# Nanobody changes against a death-on-curing family toxin

The target was a type II toxin-antitoxin system death-on-curing family toxin from Candidatus Aenigmatarchaeota archaeon, possibly a single domain of it.

Target sequence: MTSHLTFENILELNRVLINQFGDGPAEIKDIGTLEFIIDKASMAKDIYREAAILLYEINTKHPFWGGNKRTAFEAAKIFLRSNNIKIKIDYDEALKFINKMASGKITYQKTLEWIKEIVVK

Starting nanobody (VHH), numbered sequentially along the chain: EVQLVESGGGQVETGGSLRLSCQASGSFSSILAMAWFRQRPGKEREFVATIRNSNGKTTYGSSVKGRFTISRDNAKSTVYLQMNSLKPEDTAVYYCYAFGEYGESWGQGTQVTVSS

This is the structural model for those sequences.
Amino acid sequence: MTSHLTFENILELNRVLINQFGDGPAEIKDIGTLEFIIDKASMAKDIYREAAILLYEINTKHPFWGGNKRTAFEAAKIFLRSNNIKIKIDYDEALKFINKMASGKITYQKTLEWIKEIVVK
Amino acid sequence: EVQLVESGGGQVETGGSLRLSCQASGSFSSILAMAWFRQRPGKEREFVATIRNSNGKTTYGSSVKGRFTISRDNAKSTVYLQMNSLKPEDTAVYYCYAFGEYGESWGQGTQVTVSS
């Protein structure tokens, strides 16, 4: 049984990250966009695809006024860990990858590949 | 691959209605959901509506809820957006979108212009 992040989980995560890092206002920009992302993630074939959707879609569709990049990254990590998936992340490489994704240079498919690469077997 | 072709855009007065259509071709059976996005002048592309293929569940952006209705005809591989009570703020290029196991696809867009 997959443990899924809720709308409220992601909202609170954004608020916490904004308070911690000051990435702009701690406000949702479009409720419908976040609902769409969560619905898309819930239809994922497996845990890795769901994590990739959370990371990719939040980072690229911008449901929040600020902190989309950080929220996307942390949501994907929390989702994987809450489903007993161990991950190992080179933080410098992850930041470069996440920044490229936010600028539109990384596809969903490459995001999925990266998620699979960070999983500890 | 899935190709998406929009139609039904055009010009209408405030308070009027339009119906957009999006024909999907290719690997339609692998599509999990179809959606509409729009790009208003000077704005980012934004979510309008989605419909889940498995059970027909719909979700709407807050600015269109109650005025727009998304629906589908699986027999024709077509999704529709019925737009009622149109406002000048609805003026945008409307894009069809499909999401499936093998990725996502975007249509070319269709212009909707709502005059005062």

All structures and binding effects here were computed, and only experiments could confirm them.

## Candidate 1: F99R

F99R made predicted binding much weaker. In the parent, here the starting design, CDR3 residue F99 lay against target K40 and I53. With arginine, the complex could not be modelled reliably. Trading a nonpolar ring for a positive charge beside a lysine was probably unfavorable. The parent stayed.

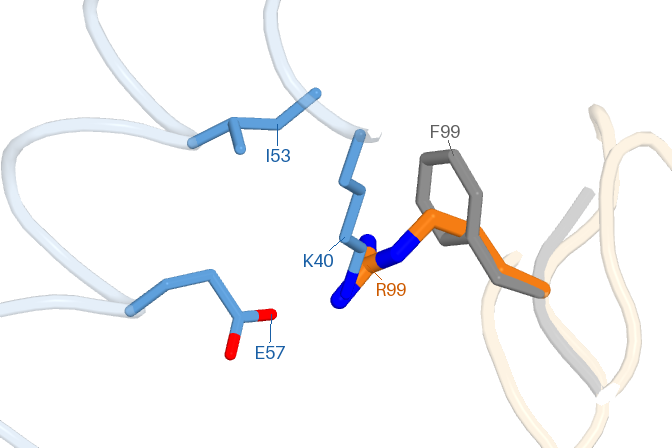
F99R overlaid on the parent's pose near K40, I53 and E57, with the old side chain gray, the new one orange and target residues blue. In every panel, a dashed line is a polar contact in that particular model; only those that persist from model to model count as bonds in the text.

## Candidate 2: A33M+E101P

A33M+E101P ranked higher and became the parent. In CDR1, A33 had only grazed target M43, whereas M33 reached F36, D39, K40 and M43. CDR3 position 101 brushed target K45 both before and after. The long, flexible methionine plausibly filled empty space, though neither change was tested alone.

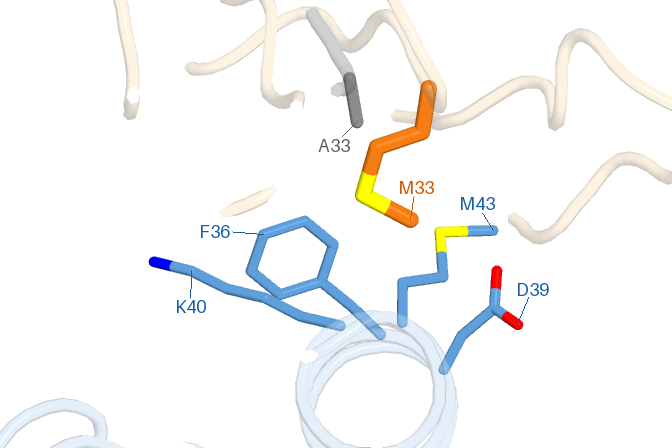
A33M with target F36, D39, K40 and M43.

## Candidate 3: M33H

With M33H, predicted affinity was far lower. The parent's M33 had fitted among target F36, D39, K40 and M43, but histidine gave no trustworthy pose. A rigid, polar ring may have been unable to follow methionine's path between those side chains. M33 was kept.

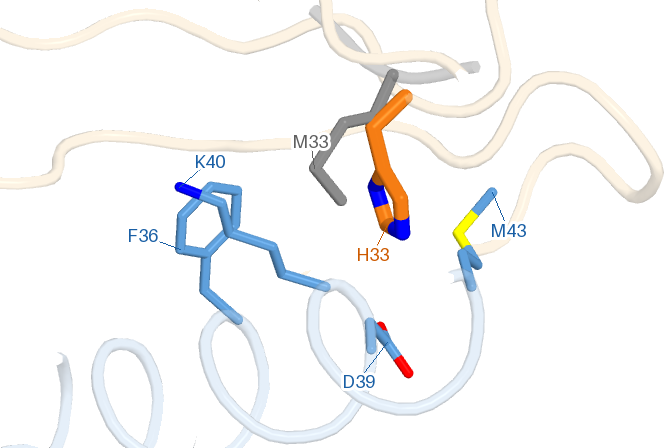
M33H with target F36, D39, K40 and M43.

## Candidate 4: Y102D

The modelled interaction got stronger with Y102D, and the change was carried forward. Neither tyrosine nor aspartate at this CDR3 position touched the target consistently, so direct contacts did not explain the gain.

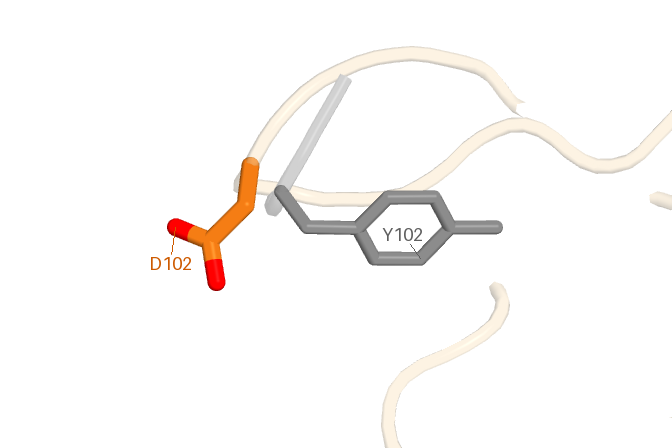
Y102D, with no target residue near enough to draw.

## Candidate 5: S29D

S29D left predicted binding essentially unchanged. This CDR1 position made no lasting contact with the target as serine or aspartate, so the added charge had no evident partner. The parent kept S29.

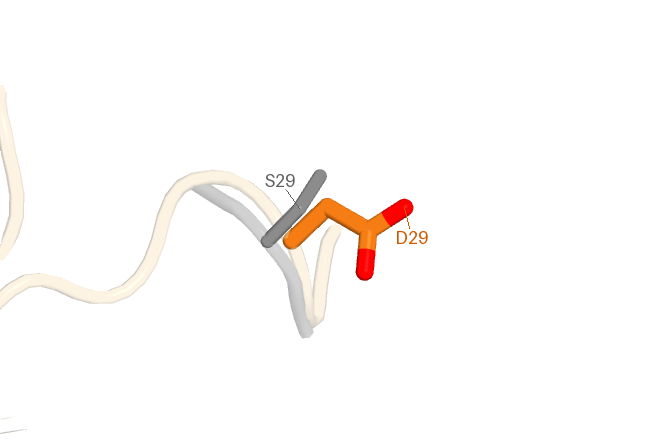
S29D, with no target residue within drawing range.

## Candidate 6: R52F+F99I

R52F+F99I ranked far lower and was dropped. In the parent, CDR2 residue R52 formed a salt bridge with target D39 and leaned on M43, while binder F99 covered target K40 and M43. The candidate had no dependable pose. Phenylalanine cannot form a salt bridge and isoleucine lacks a flat ring, so either change could have been responsible.

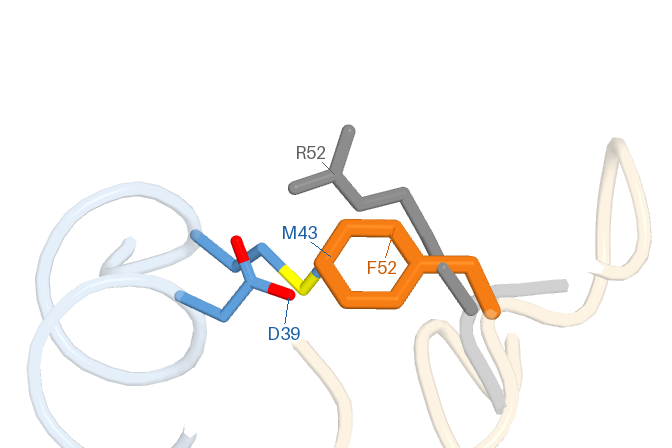
R52F overlaid on the parent's pose, with target D39 and M43.

## Candidate 7: M33P

Predicted binding was much weaker with M33P. Methionine's contacts with target F36, D39, K40 and M43 gave way to an uncertain pose. Proline has little reach and restricts the backbone, so it may have both vacated the site and distorted CDR1. The parent stood.

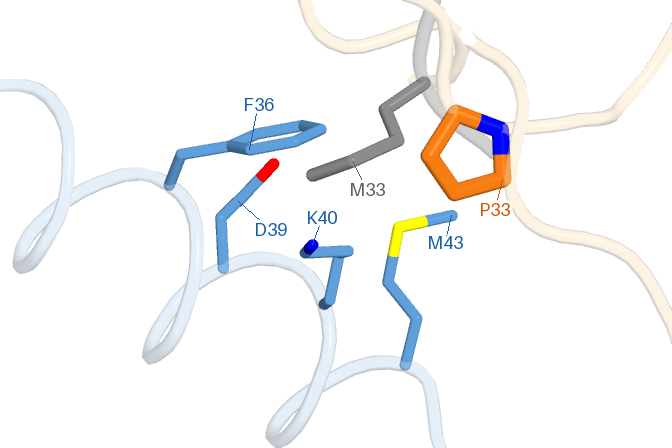
M33P with target F36, D39, K40 and M43.

## Candidate 8: T59Q

T59Q lowered predicted affinity. CDR2 residue T59 had rested against target G32 and E35, and glutamine retained only E35. Glycine lets a neighbor approach the helix backbone closely, which compact threonine probably exploited better. T59 stayed.

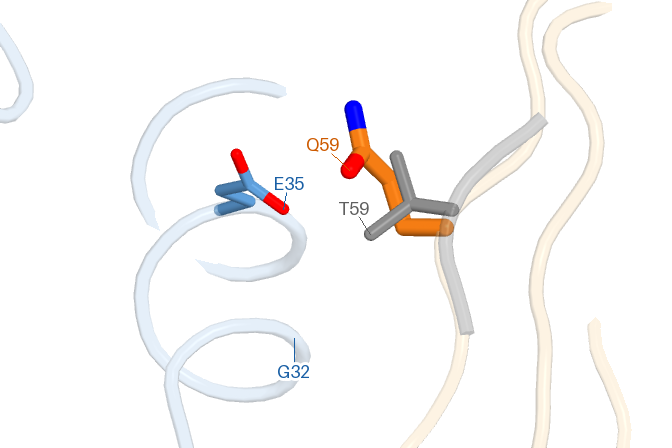
T59Q with target G32 and E35.

## Candidate 9: F99M

The modelled interaction got much weaker with F99M, which was not kept. F99 had touched target K40 and M43, but methionine touched only M43. Binder Y97 also lost its hydrogen bond to K40, and binder E104 no longer sat near the like-charged target E57. The phenyl ring may have held the nonpolar stem of K40 in place for its other partners.

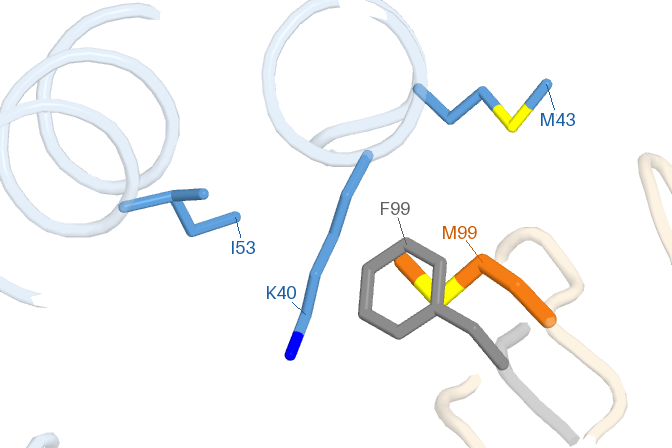
F99M with target K40, M43 and I53.

## Candidate 10: F99L

F99L ranked lower, leaving the parent in place. Leucine preserved the contacts with target K40 and M43, yet binder Y97 again lost its hydrogen bond to K40. Binder T50 also came away from target F36, and binder E104 from target E57. The drop was milder than with methionine, perhaps because leucine still reached K40, but nonpolar character alone seemed insufficient.

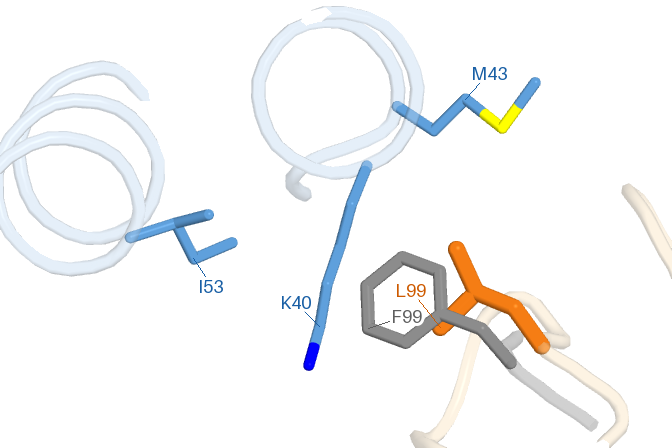
F99L with target K40, M43 and I53.

## Candidate 11: L32I+M33F

For L32I+M33F, predicted affinity was much lower, and both changes were discarded. In the parent's CDR1, L32 met target M43, and M33 met F36, D39, K40 and M43. No reliable arrangement emerged for the candidate. A ring at 33 may again have fitted poorly, but its effect could not be separated from that of L32I.

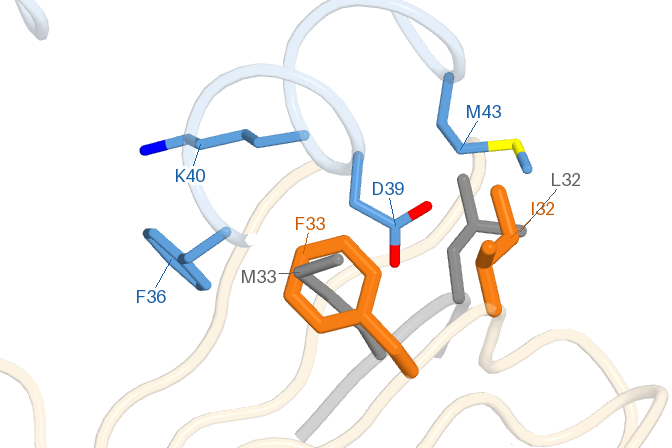
L32I+M33F with target F36, D39, K40 and M43.

## Candidate 12: Y97V

Y97V sharply weakened predicted binding. CDR3 residue Y97 had lain against target F36 and hydrogen-bonded to K40, whereas valine engaged neither. Binder F99 picked up contact with F36, and binder E104 moved away from target E57, but these shifts did not compensate. Valine was probably too short to cover this surface, and Y97 was retained.

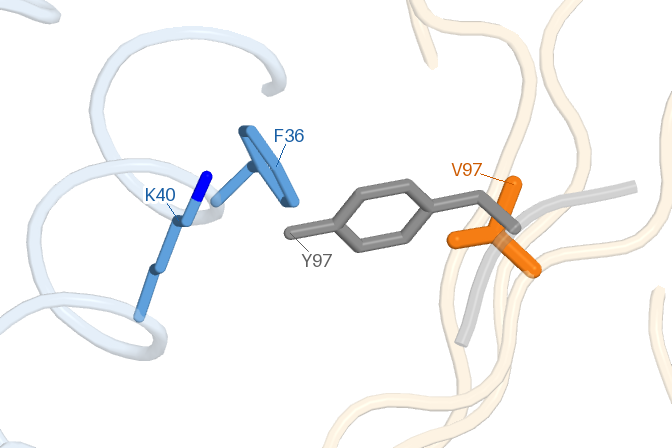
Y97V with target F36 and K40.

## Candidate 13: L32I+T59Y

L32I+T59Y ranked below the parent and was set aside. Binder I32 still touched target M43, as leucine had. Binder Y59 kept target E35 and gained D39 but gave up G32, echoing T59Q. Binder M33 and F99 both lost contact with M43. Looser packing around G32 and M43 could explain the decline, though the share due to each change was unclear.

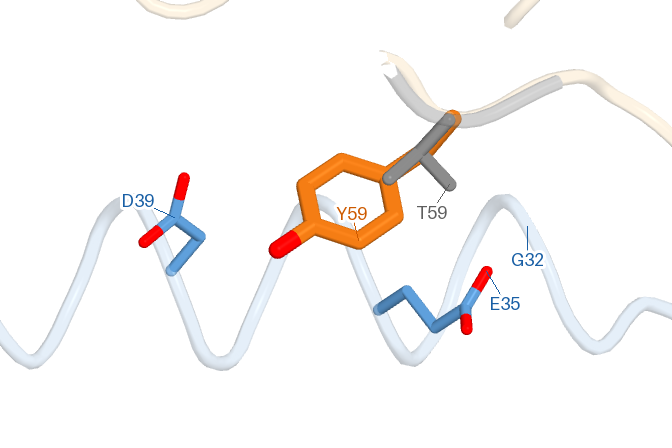
T59Y with target G32, E35 and D39.

## Candidate 14: T59I+F99S

Predicted binding fell steeply with T59I+F99S, so the parent stayed. Binder I59 held threonine's contacts with target G32 and E35 and added D39, while S99 lost phenylalanine's contacts with K40 and M43. Elsewhere, binder S62 gained a hydrogen bond to target D30, and binder P101 settled against target K45. Given the earlier results at 99, losing the ring was the likelier cause, but T59I was never tested alone.

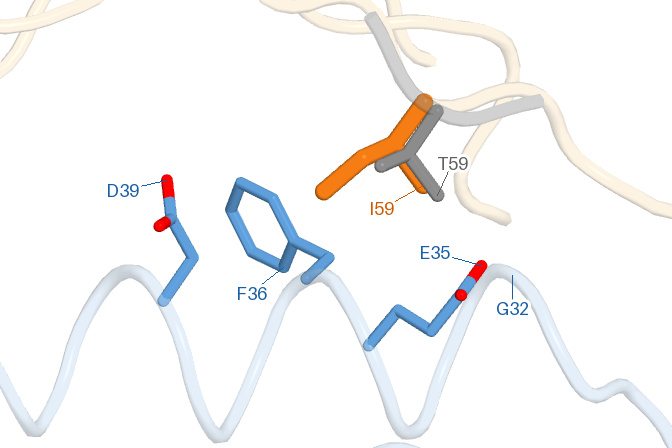
T59I with target G32, E35, F36 and D39.

## Candidate 15: T50S

T50S raised predicted affinity and became the parent. CDR2 residue T50 had pressed against target F36, which serine only skimmed. Binder K57 gained a salt bridge with target D39, while binder M33 lost its contact with that residue. Removing a methyl group may have allowed a small shift that favored the new charge pair.

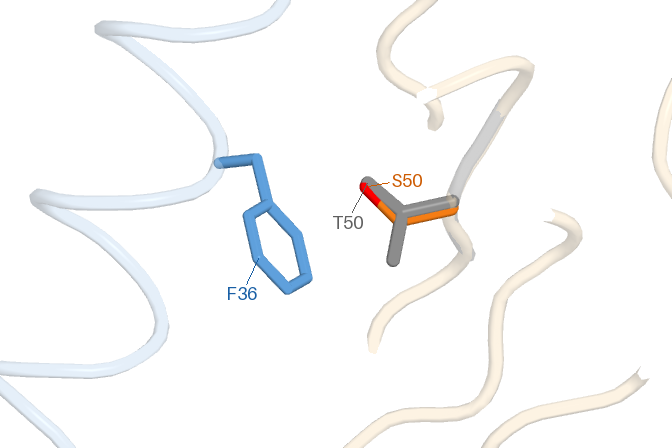
T50S with target F36.

## Candidate 16: M33R

M33R ranked far below the parent and was not adopted. M33 had nestled against target F36, K40 and M43, whereas arginine left the pose unresolved. Although target D39 offered a negative charge nearby, arginine would also have brought a bulky positive group toward K40 and a largely nonpolar patch.

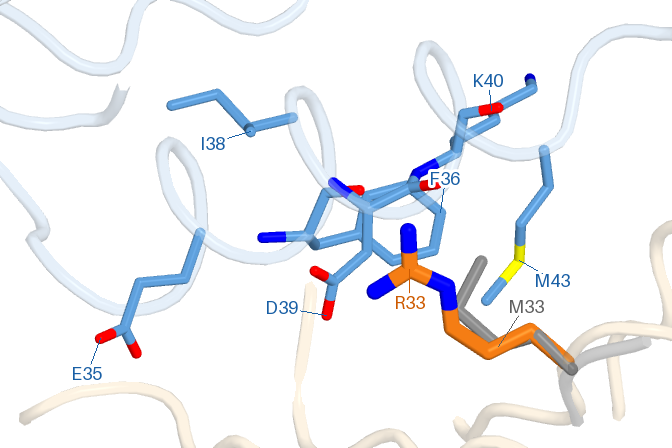
M33R overlaid on the parent's pose, with target E35, F36, I38, D39, K40 and M43.

## Candidate 17: E104Y

With E104Y, the modelled interaction got far weaker. CDR3 residue E104 had formed a salt bridge with target K40 while sitting near the like-charged E57, and tyrosine made no consistent contact. Binder S50 moved against target F36, but binder K57 lost its salt bridge with target D39. The pairing with K40 appeared to be worth more than any repulsion from E57. E104 stayed.

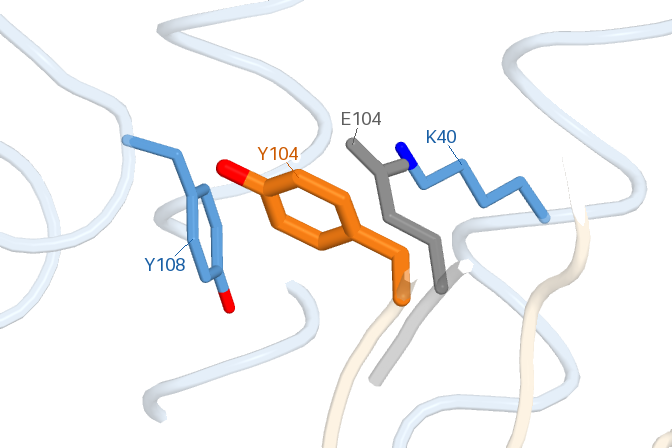
E104Y with target K40 and Y108.

## Candidate 18: Y97W

Y97W ranked about level with the parent. Tryptophan lay against target F36 and K40 without tyrosine's hydrogen bond to K40. Binder M33 regained target D39, and binder S50 sat more firmly against F36. Broader aromatic packing may have offset the missing bond. The parent kept Y97.

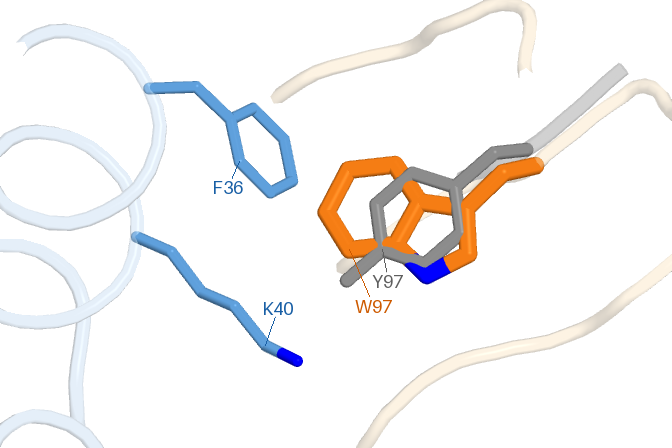
Y97W with target F36 and K40.

## Final design

Candidate 15 was the best overall, carrying A33M+T50S+E101P+Y102D. It ranked far higher than the starting design, and its interface was predicted with confidence. In this model, binder D102 formed a salt bridge with target K45, a contact not seen when Y102D was introduced.

Final sequence: EVQLVESGGGQVETGGSLRLSCQASGSFSSILMMAWFRQRPGKEREFVASIRNSNGKTTYGSSVKGRFTISRDNAKSTVYLQMNSLKPEDTAVYYCYAFGPDGESWGQGTQVTVSS

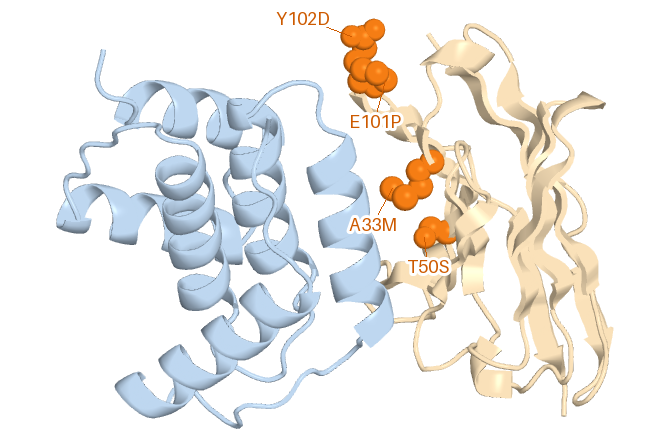
The final complex, with the target pale blue, the binder pale orange and side chains that differ from the start as orange spheres.

## What the target wants from a binder

The predictions favored nonpolar coverage of target F36, M43 and the stem of K40. Flexible methionine suited binder position 33, phenylalanine beat every alternative tried at 99, and 97 accepted either large aromatic, tyrosine or tryptophan. Binder L32 also met M43. Framework residues F37 and F47 flanked target F36, and framework S62 made a backbone hydrogen bond to target D30, though none of those three was varied.

Around that core, the models favored complementary charges: binder R52 and K57 for target D39, E104 for K40, and D102 for K45. Of these, only E104 was replaced on its own. Small side chains did well in CDR2, with serine at 50 beside target F36 and threonine at 59 against G32 and E35.

The predictions argued against rings or arginine at binder position 33, giving up the aromatic ring at 97 or 99, long side chains at 59 that lose target G32, and removing the acidic partner of target K40.